User: What surface does this antibody Fv cover on its target, a DUF721 domain-containing protein from Fibrobacteraceae?

Target: MMFAEDYPKKRRTDPKEHKLKSLTHAGVILAKVLSAGALGEKQYLFKLVSNIETLFGKPMSEHLKIVDLQDSVLVLKASNSVWKSESAYQKKAIIERCNGLLGVKYVKNIRFV

Starting Fv: VH: EVQLVQSGAEVKKPGSSVKVSCKASGYTDSNGYFSWVRQAPGQGLEWMGEILPIYGTAYYAQKFQGRVTITADESTSTAYMELSSLRSEDTAVYYCARTTILNNNVLLYWGQGTLVTVSS VL: NFMLTQPHSVSESPGKTVTISCTRSSGSISDGYVQWYQQRPGSAPTTVIYRDDERPSGVPDRFSGSIDSSSNSASLTISGLKTEDEADYYCQSGAEGSKILVFGGGTKLTVL

Computed backbone of the complex, before any changes:
Amino acid sequence: MMFAEDYPKKRRTDPKEHKLKSLTHAGVILAKVLSAGALGEKQYLFKLVSNIETLFGKPMSEHLKIVDLQDSVLVLKASNSVWKSESAYQKKAIIERCNGLLGVKYVKNIRFV
Amino acid sequence: EVQLVQSGAEVKKPGSSVKVSCKASGYTDSNGYFSWVRQAPGQGLEWMGEILPIYGTAYYAQKFQGRVTITADESTSTAYMELSSLRSEDTAVYYCARTTILNNNVLLYWGQGTLVTVSS
Amino acid sequence: NFMLTQPHSVSESPGKTVTISCTRSSGSISDGYVQWYQQRPGSAPTTVIYRDDERPSGVPDRFSGSIDSSSNSASLTISGLKTEDEADYYCQSGAEGSKILVFGGGTKLTVL
């Protein structure tokens, strides 16, 4: 099954877009924080949300919503307690599918809200 | 079941270009990237780049940026790799390979390879 | 970016066990998935291990993969060696969240 969505905002293949040369010391620190953290995680969250039907399949994709990805914890909301219990039972498989789609082992745990 | 069939061997002169095709056939329910990998005689595998056909977006290894163009035709399940300004060190077997949707960086299916010889 | 280093060659007798290492030069081996490809002379590569330790359908269970974070390396282990296992073996991993695939230099396995 093909990915339904492109990988927008990818910067890996364009090293000339690395804009540290005009930055002050404070700007260098900010660029490092953005590179190491929040922007990368937002890209992963976008990939996961955009592929939710592929990740979970029907009917599970209709009953789970990806709410957030924070500090390698995937935050899910289930439509009811039955689906929450089923999804909690399958935590390891969900993590493995998410990381397979991402191509890296970024998701470490799941939390339900 | 899934097969990747590549175009035939080519002999090219320095300074010219080559375009290798790779057609996926058989059942495939999960069409990840077409990836291009080359292997010079007696050498290891070297990744060149990849394309996701549905969006047409290609990514290239830095070494090949500017000389390689990777394209795809989703309607025929075919990818193409064109390498320009050929030199003798571009003599190699060129492989296509394919990932799946849940194994994004895994080259699960491989074509038979296409020998490209660059000689004066 | 990083490199993956493999021994140039390894050898072992039929029926024995061999381990081929794959060491990552920078960053953690545990951050990406490691694949192993087998290439017999004159043939295209085939996948024997993906995602560190998974086997594709048709690959015998005597092939196994592992990760050792302390040495920053992956290993391919082949037990019960057969003469048909004589091939070149390549590890591969992707860069973190990117579309860059990195191959190891390859290891020639000889079964004596």

Advisor: It covers a patch of helical surface and an adjoining loop near the target's C-terminus. With each chain numbered sequentially, heavy-chain CDR-H3 rests against target Thr54, Leu55 and Leu101 and hydrogen-bonds to nearby backbone, while several light-chain residues gather around target Lys105. All structures and binding effects here are computed predictions, not measurements.

User: What does light-chain glutamate 96 to leucine do?

Advisor: It gives a better predicted binder, which becomes the template for further substitutions. In CDR-L3, the glutamate lies against target Val104, whereas leucine also reaches Tyr44 and Tyr106. The pose shifts, and the backbone of light-chain Gly97 gains a hydrogen bond to target Tyr44. This largely nonpolar patch probably suits a hydrocarbon better than a charge.

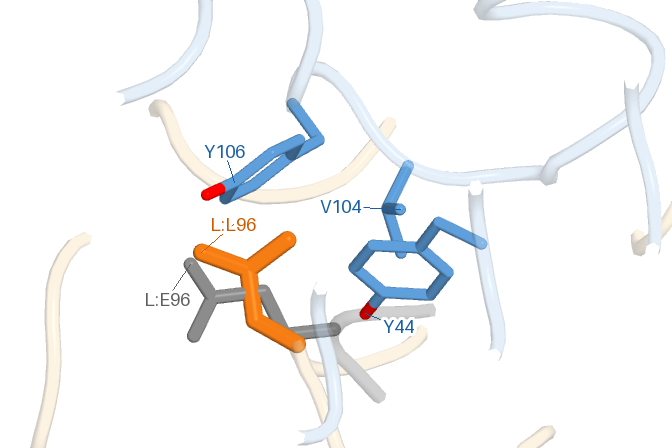
Light-chain glutamate 96 to leucine, with the old side chain gray, the new one orange, and target Tyr44, Val104 and Tyr106 blue. Here and below, any dashes link polar atoms that lie close in one sampled model; the text follows the consensus of the predictions, so the two can differ.

User: And light-chain serine 30 to glycine?

Advisor: Predicted binding is about the same, so the template keeps serine. Either residue at this CDR-L1 position only grazes target Lys105. The pose shifts and light-chain Leu96 loses contact with target Tyr44, at no apparent cost.

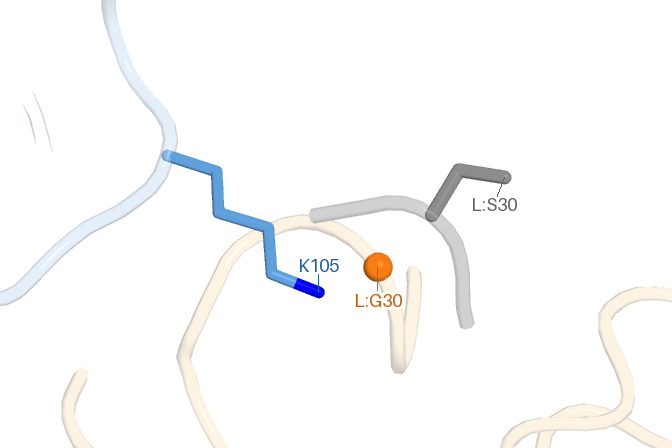
Light-chain serine 30 to glycine, with target Lys105.

User: What about heavy-chain tyrosine 55 to methionine?

Advisor: This variant is a far poorer predicted binder. The CDR-H2 tyrosine only brushes target Asn51, yet with methionine the Fv cannot be placed reliably. So slight a contact does not explain the loss.

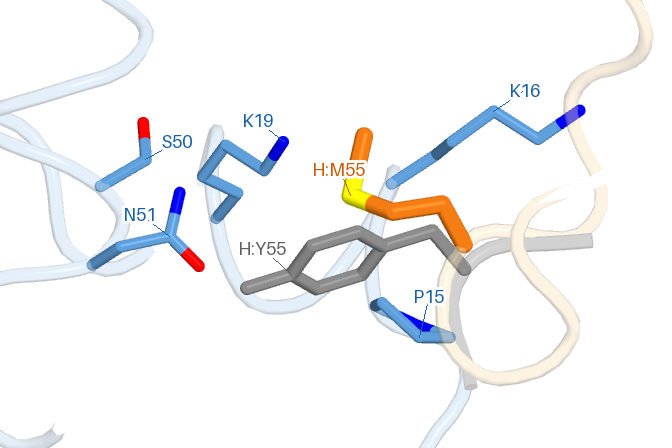
Heavy-chain tyrosine 55 to methionine, overlaid on the template's pose with target Pro15, Lys16, Lys19, Ser50 and Asn51.

User: How does light-chain tyrosine 33 to histidine fare?

Advisor: A much poorer predicted binder results. In CDR-L1, the tyrosine sits against target Asn99 and Lys105; with histidine, the binding arrangement is uncertain. A smaller, more polar ring may cover that surface less well.

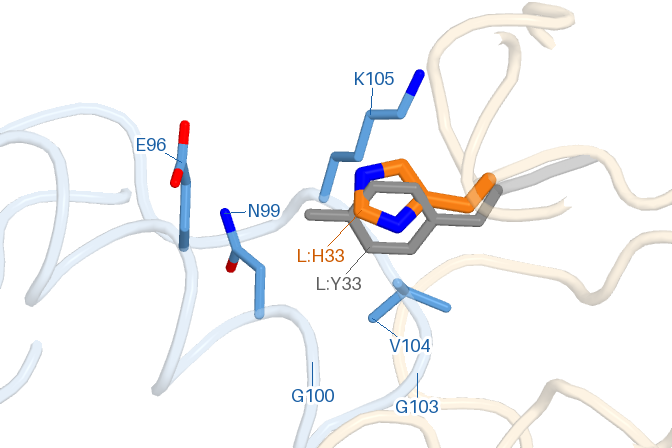
Light-chain tyrosine 33 to histidine, overlaid on the template's pose near target Asn99 and Lys105.

User: Suppose heavy-chain asparagine 31 to tryptophan comes with light-chain tyrosine 33 to aspartate?

Advisor: Together they make a far poorer predicted binder, with no dependable pose. The CDR-H1 asparagine has no consistent target contact, while aspartate removes the ring lying against target Asn99 and Lys105. That loss is a plausible cause, but the two effects cannot be separated.

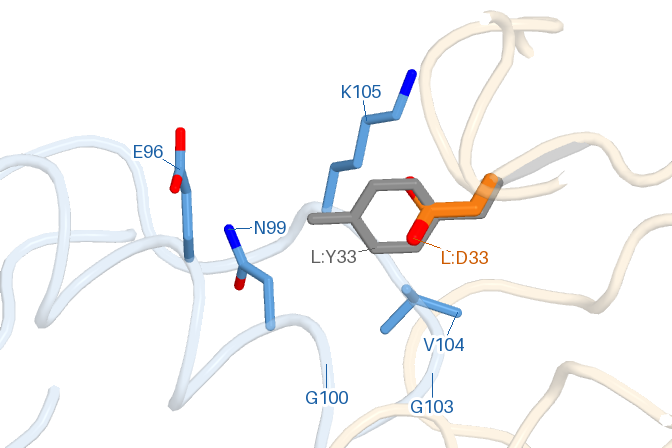
Light-chain tyrosine 33 to aspartate, overlaid on the template's pose near target Asn99 and Lys105.

User: What happens with light-chain glycine 32 to tryptophan?

Advisor: The Fv becomes a much poorer predicted binder. This CDR-L1 glycine lightly touches target Val104 and Lys105, and the variant has no clear placement. Tryptophan may simply be too large so near the target loop.

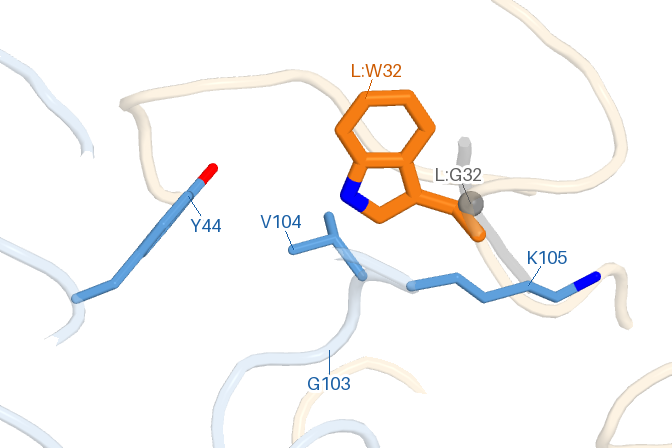
Light-chain glycine 32 to tryptophan, overlaid on the template's pose with target Tyr44, Gly103, Val104 and Lys105.

User: And light-chain glycine 97 to phenylalanine?

Advisor: That is a better predicted binder, and it becomes the template. The CDR-L3 backbone keeps its hydrogen bond to target Tyr44, while the new ring settles against target Gly40, Tyr44 and Tyr106. As the pose shifts, light-chain Tyr33 gains contact with target Val104, and light-chain Leu96 gives up target Tyr44. Burying more aromatic surface probably accounts for the gain.

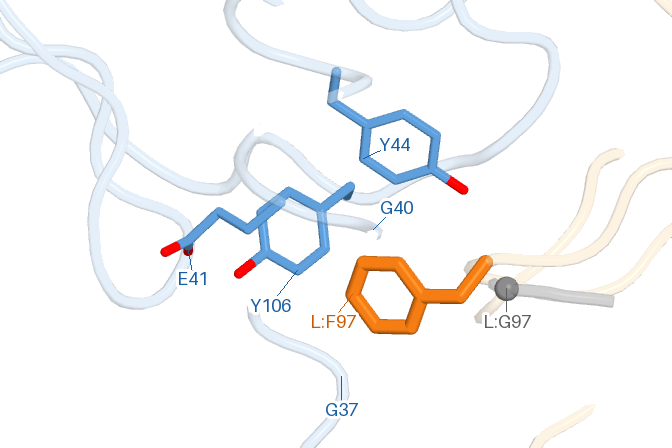
Light-chain glycine 97 to phenylalanine, with target Gly37, Gly40, Glu41, Tyr44 and Tyr106.

User: What about light-chain tyrosine 33 to valine?

Advisor: Valine makes it a far poorer predicted binder. The tyrosine now spans target Asn99, Gly103, Val104 and Lys105, and no reliable pose emerges without it. A short branched side chain probably cannot cover that stretch.

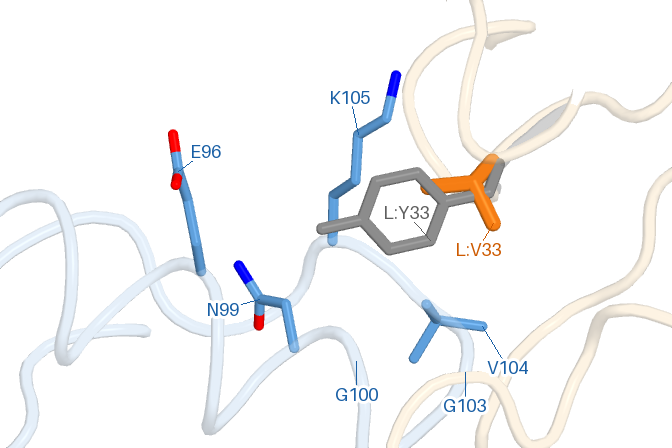
Light-chain tyrosine 33 to valine, overlaid on the template's pose near target Asn99, Gly103, Val104 and Lys105.

User: How does light-chain phenylalanine 97 to leucine compare?

Advisor: It is a much poorer predicted binder. Phenylalanine contacts target Gly40, Tyr44 and Tyr106, whereas the leucine variant's position is too uncertain to assign contacts. The flat ring may fit these tyrosines in a way that a branched hydrocarbon cannot.

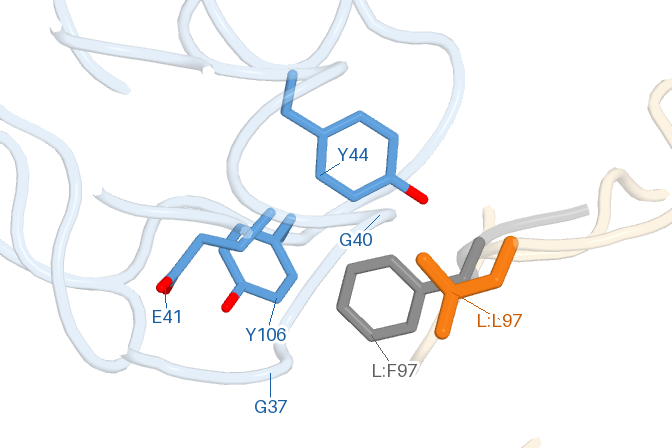
Light-chain phenylalanine 97 to leucine, with target Gly40, Tyr44 and Tyr106.

User: What does light-chain serine 30 to alanine do?

Advisor: It leaves predicted binding essentially unchanged, and serine stays. Serine skims target Lys105 and Lys108, alanine only Lys105. The backbone of light-chain Gly32 gains a hydrogen bond to target Lys105, without evident benefit. The serine hydroxyl seems dispensable.

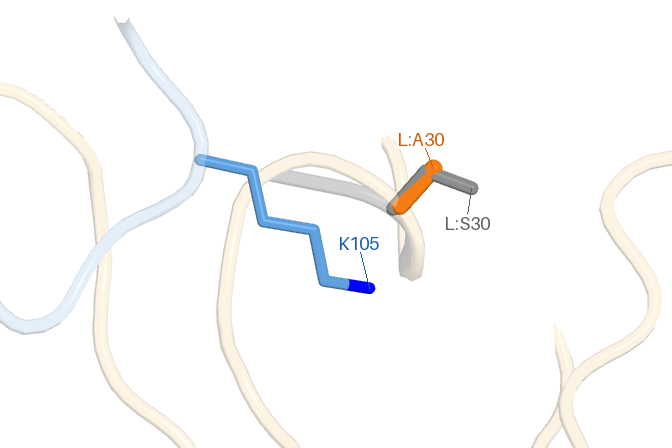
Light-chain serine 30 to alanine, with target Lys105.

User: And light-chain serine 30 to arginine?

Advisor: This one is a far poorer predicted binder. Arginine still only grazes target Lys105, no longer brushes Lys108, and the pose shifts. A long, positively charged side chain is probably unwelcome beside two lysines.

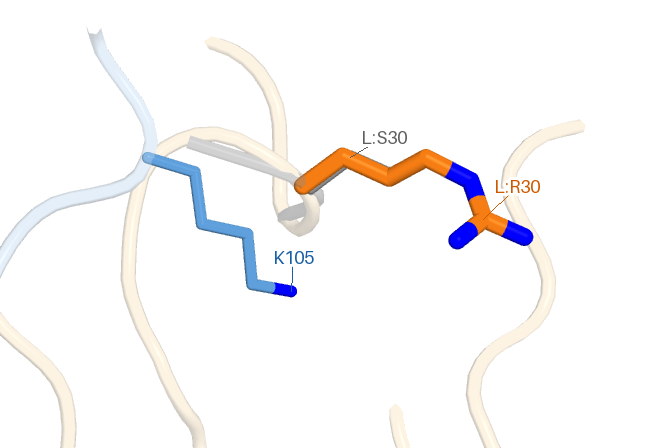
Light-chain serine 30 to arginine, with target Lys105.

User: What happens with light-chain alanine 95 to tyrosine?

Advisor: The result is a much poorer predicted binder. The CDR-L3 alanine makes only glancing contact with target Tyr44 and Val104, and tyrosine leaves the pose unresolved. Its bulk may disturb the loop carrying light-chain Leu96 and Phe97.

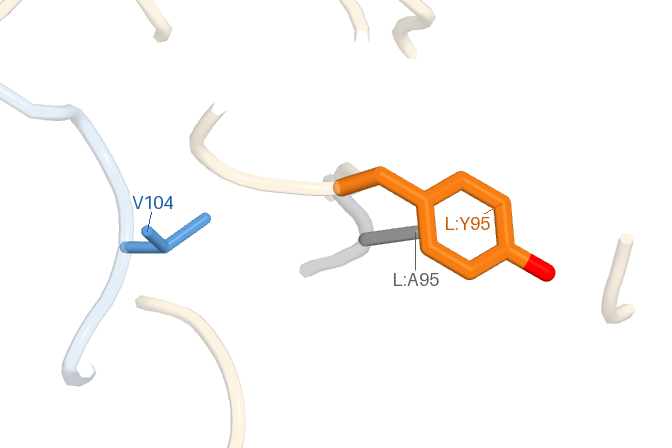
Light-chain alanine 95 to tyrosine, overlaid on the template's pose with target Val104.

User: How about light-chain tyrosine 33 to threonine?

Advisor: Threonine yields a far poorer predicted binder. The ring covering target Asn99, Gly103, Val104 and Lys105 is gone, and the Fv has no trustworthy placement. Every replacement here is smaller than tyrosine, suggesting that its broad surface matters.

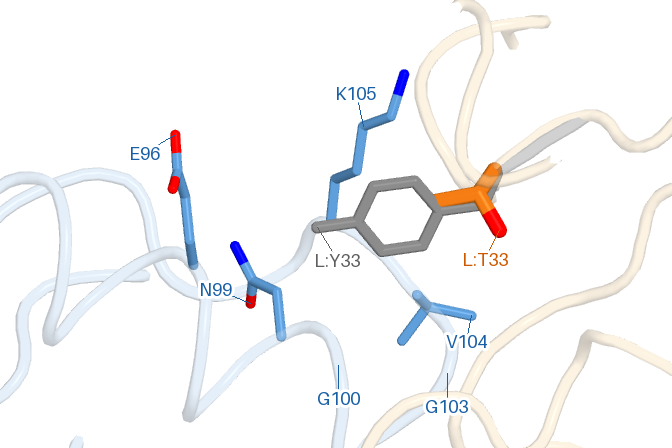
Light-chain tyrosine 33 to threonine, overlaid on the template's pose near target Asn99, Gly103, Val104 and Lys105.

User: What does heavy-chain asparagine 103 to alanine do?

Advisor: It makes a poorer predicted binder. Both residues merely brush target Gly100 from CDR-H3, but the pose shifts: heavy-chain Leu102 picks up target Asp6, and light-chain Arg51 loses its hydrogen bond to the backbone of target Glu96. The asparagine may help indirectly, by shaping its loop.

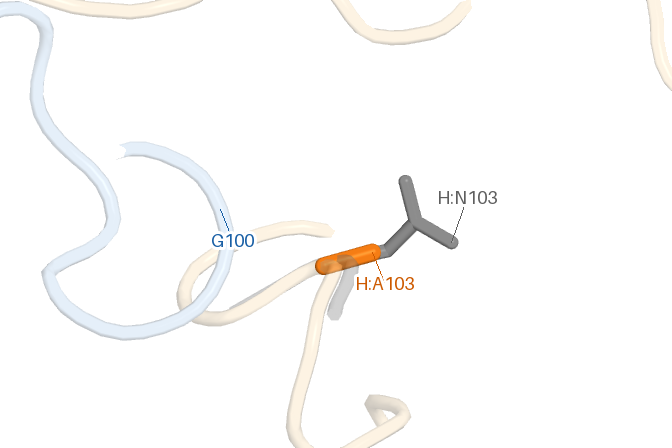
Heavy-chain asparagine 103 to alanine, with target Gly100.

User: And light-chain serine 30 to glycine together with light-chain glycine 32 to valine?

Advisor: The pair gives a far better predicted binder, and both substitutions are kept. Position 30 still skims target Lys105 and Lys108. Position 32 goes from grazing target Lys105 to hydrogen-bonding with it through the valine's backbone, and light-chain Asp31 gains a salt bridge to target Lys108. CDR-L1 may be settling into a more complementary shape. Glycine 30 alone makes little difference on an earlier template, but valine never appears alone, so the credit belongs to the pair.

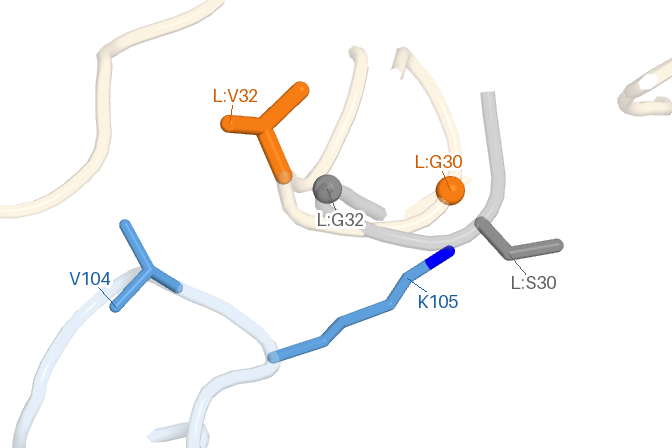
Light-chain serine 30 to glycine and glycine 32 to valine, with target Val104 and Lys105.

User: Which variant ranks highest overall?

Advisor: The one combining light-chain Gly30, Val32, Leu96 and Phe97 with the unchanged heavy chain. It is a far better predicted binder than the starting Fv, and its interface is modelled with confidence.

Final Fv: VH: EVQLVQSGAEVKKPGSSVKVSCKASGYTDSNGYFSWVRQAPGQGLEWMGEILPIYGTAYYAQKFQGRVTITADESTSTAYMELSSLRSEDTAVYYCARTTILNNNVLLYWGQGTLVTVSS VL: NFMLTQPHSVSESPGKTVTISCTRSSGSIGDVYVQWYQQRPGSAPTTVIYRDDERPSGVPDRFSGSIDSSSNSASLTISGLKTEDEADYYCQSGALFSKILVFGGGTKLTVL

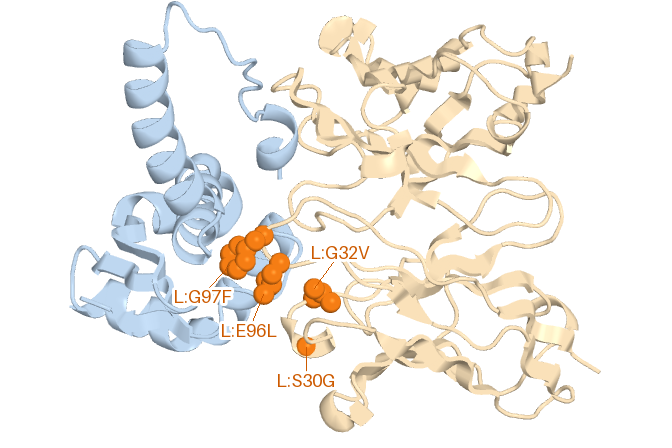
The final complex, with the target pale blue, the Fv pale orange and the side chains that differ from the start as orange spheres.

User: So what does this target want from a binder?

Advisor: The predictions favor nonpolar cover from CDR-L3: light-chain Leu96 against target Val104 and Tyr106, and aromatic light-chain Phe97 against target Gly40, Tyr44 and Tyr106. They also favor the broad ring of light-chain Tyr33 across the target loop, with acidic light-chain Asp31 and Asp52 meeting target Lys108 and Lys105, respectively. Nearby, light-chain Gly30 and Val32 do well together.

In the modelled interface, hydrophobic heavy-chain Ile101 and Leu102 cover target Thr54 and Leu101, while heavy-chain Asn104 and Asn105 and light-chain Arg51 hydrogen-bond to target backbone.

The predictions argue against arginine at light-chain 30, large aromatics at light-chain 32 or 95, smaller residues at light-chain 33 and leucine at light-chain 97. They also favor keeping heavy-chain Tyr55 and Asn103, even though both touch the target only lightly.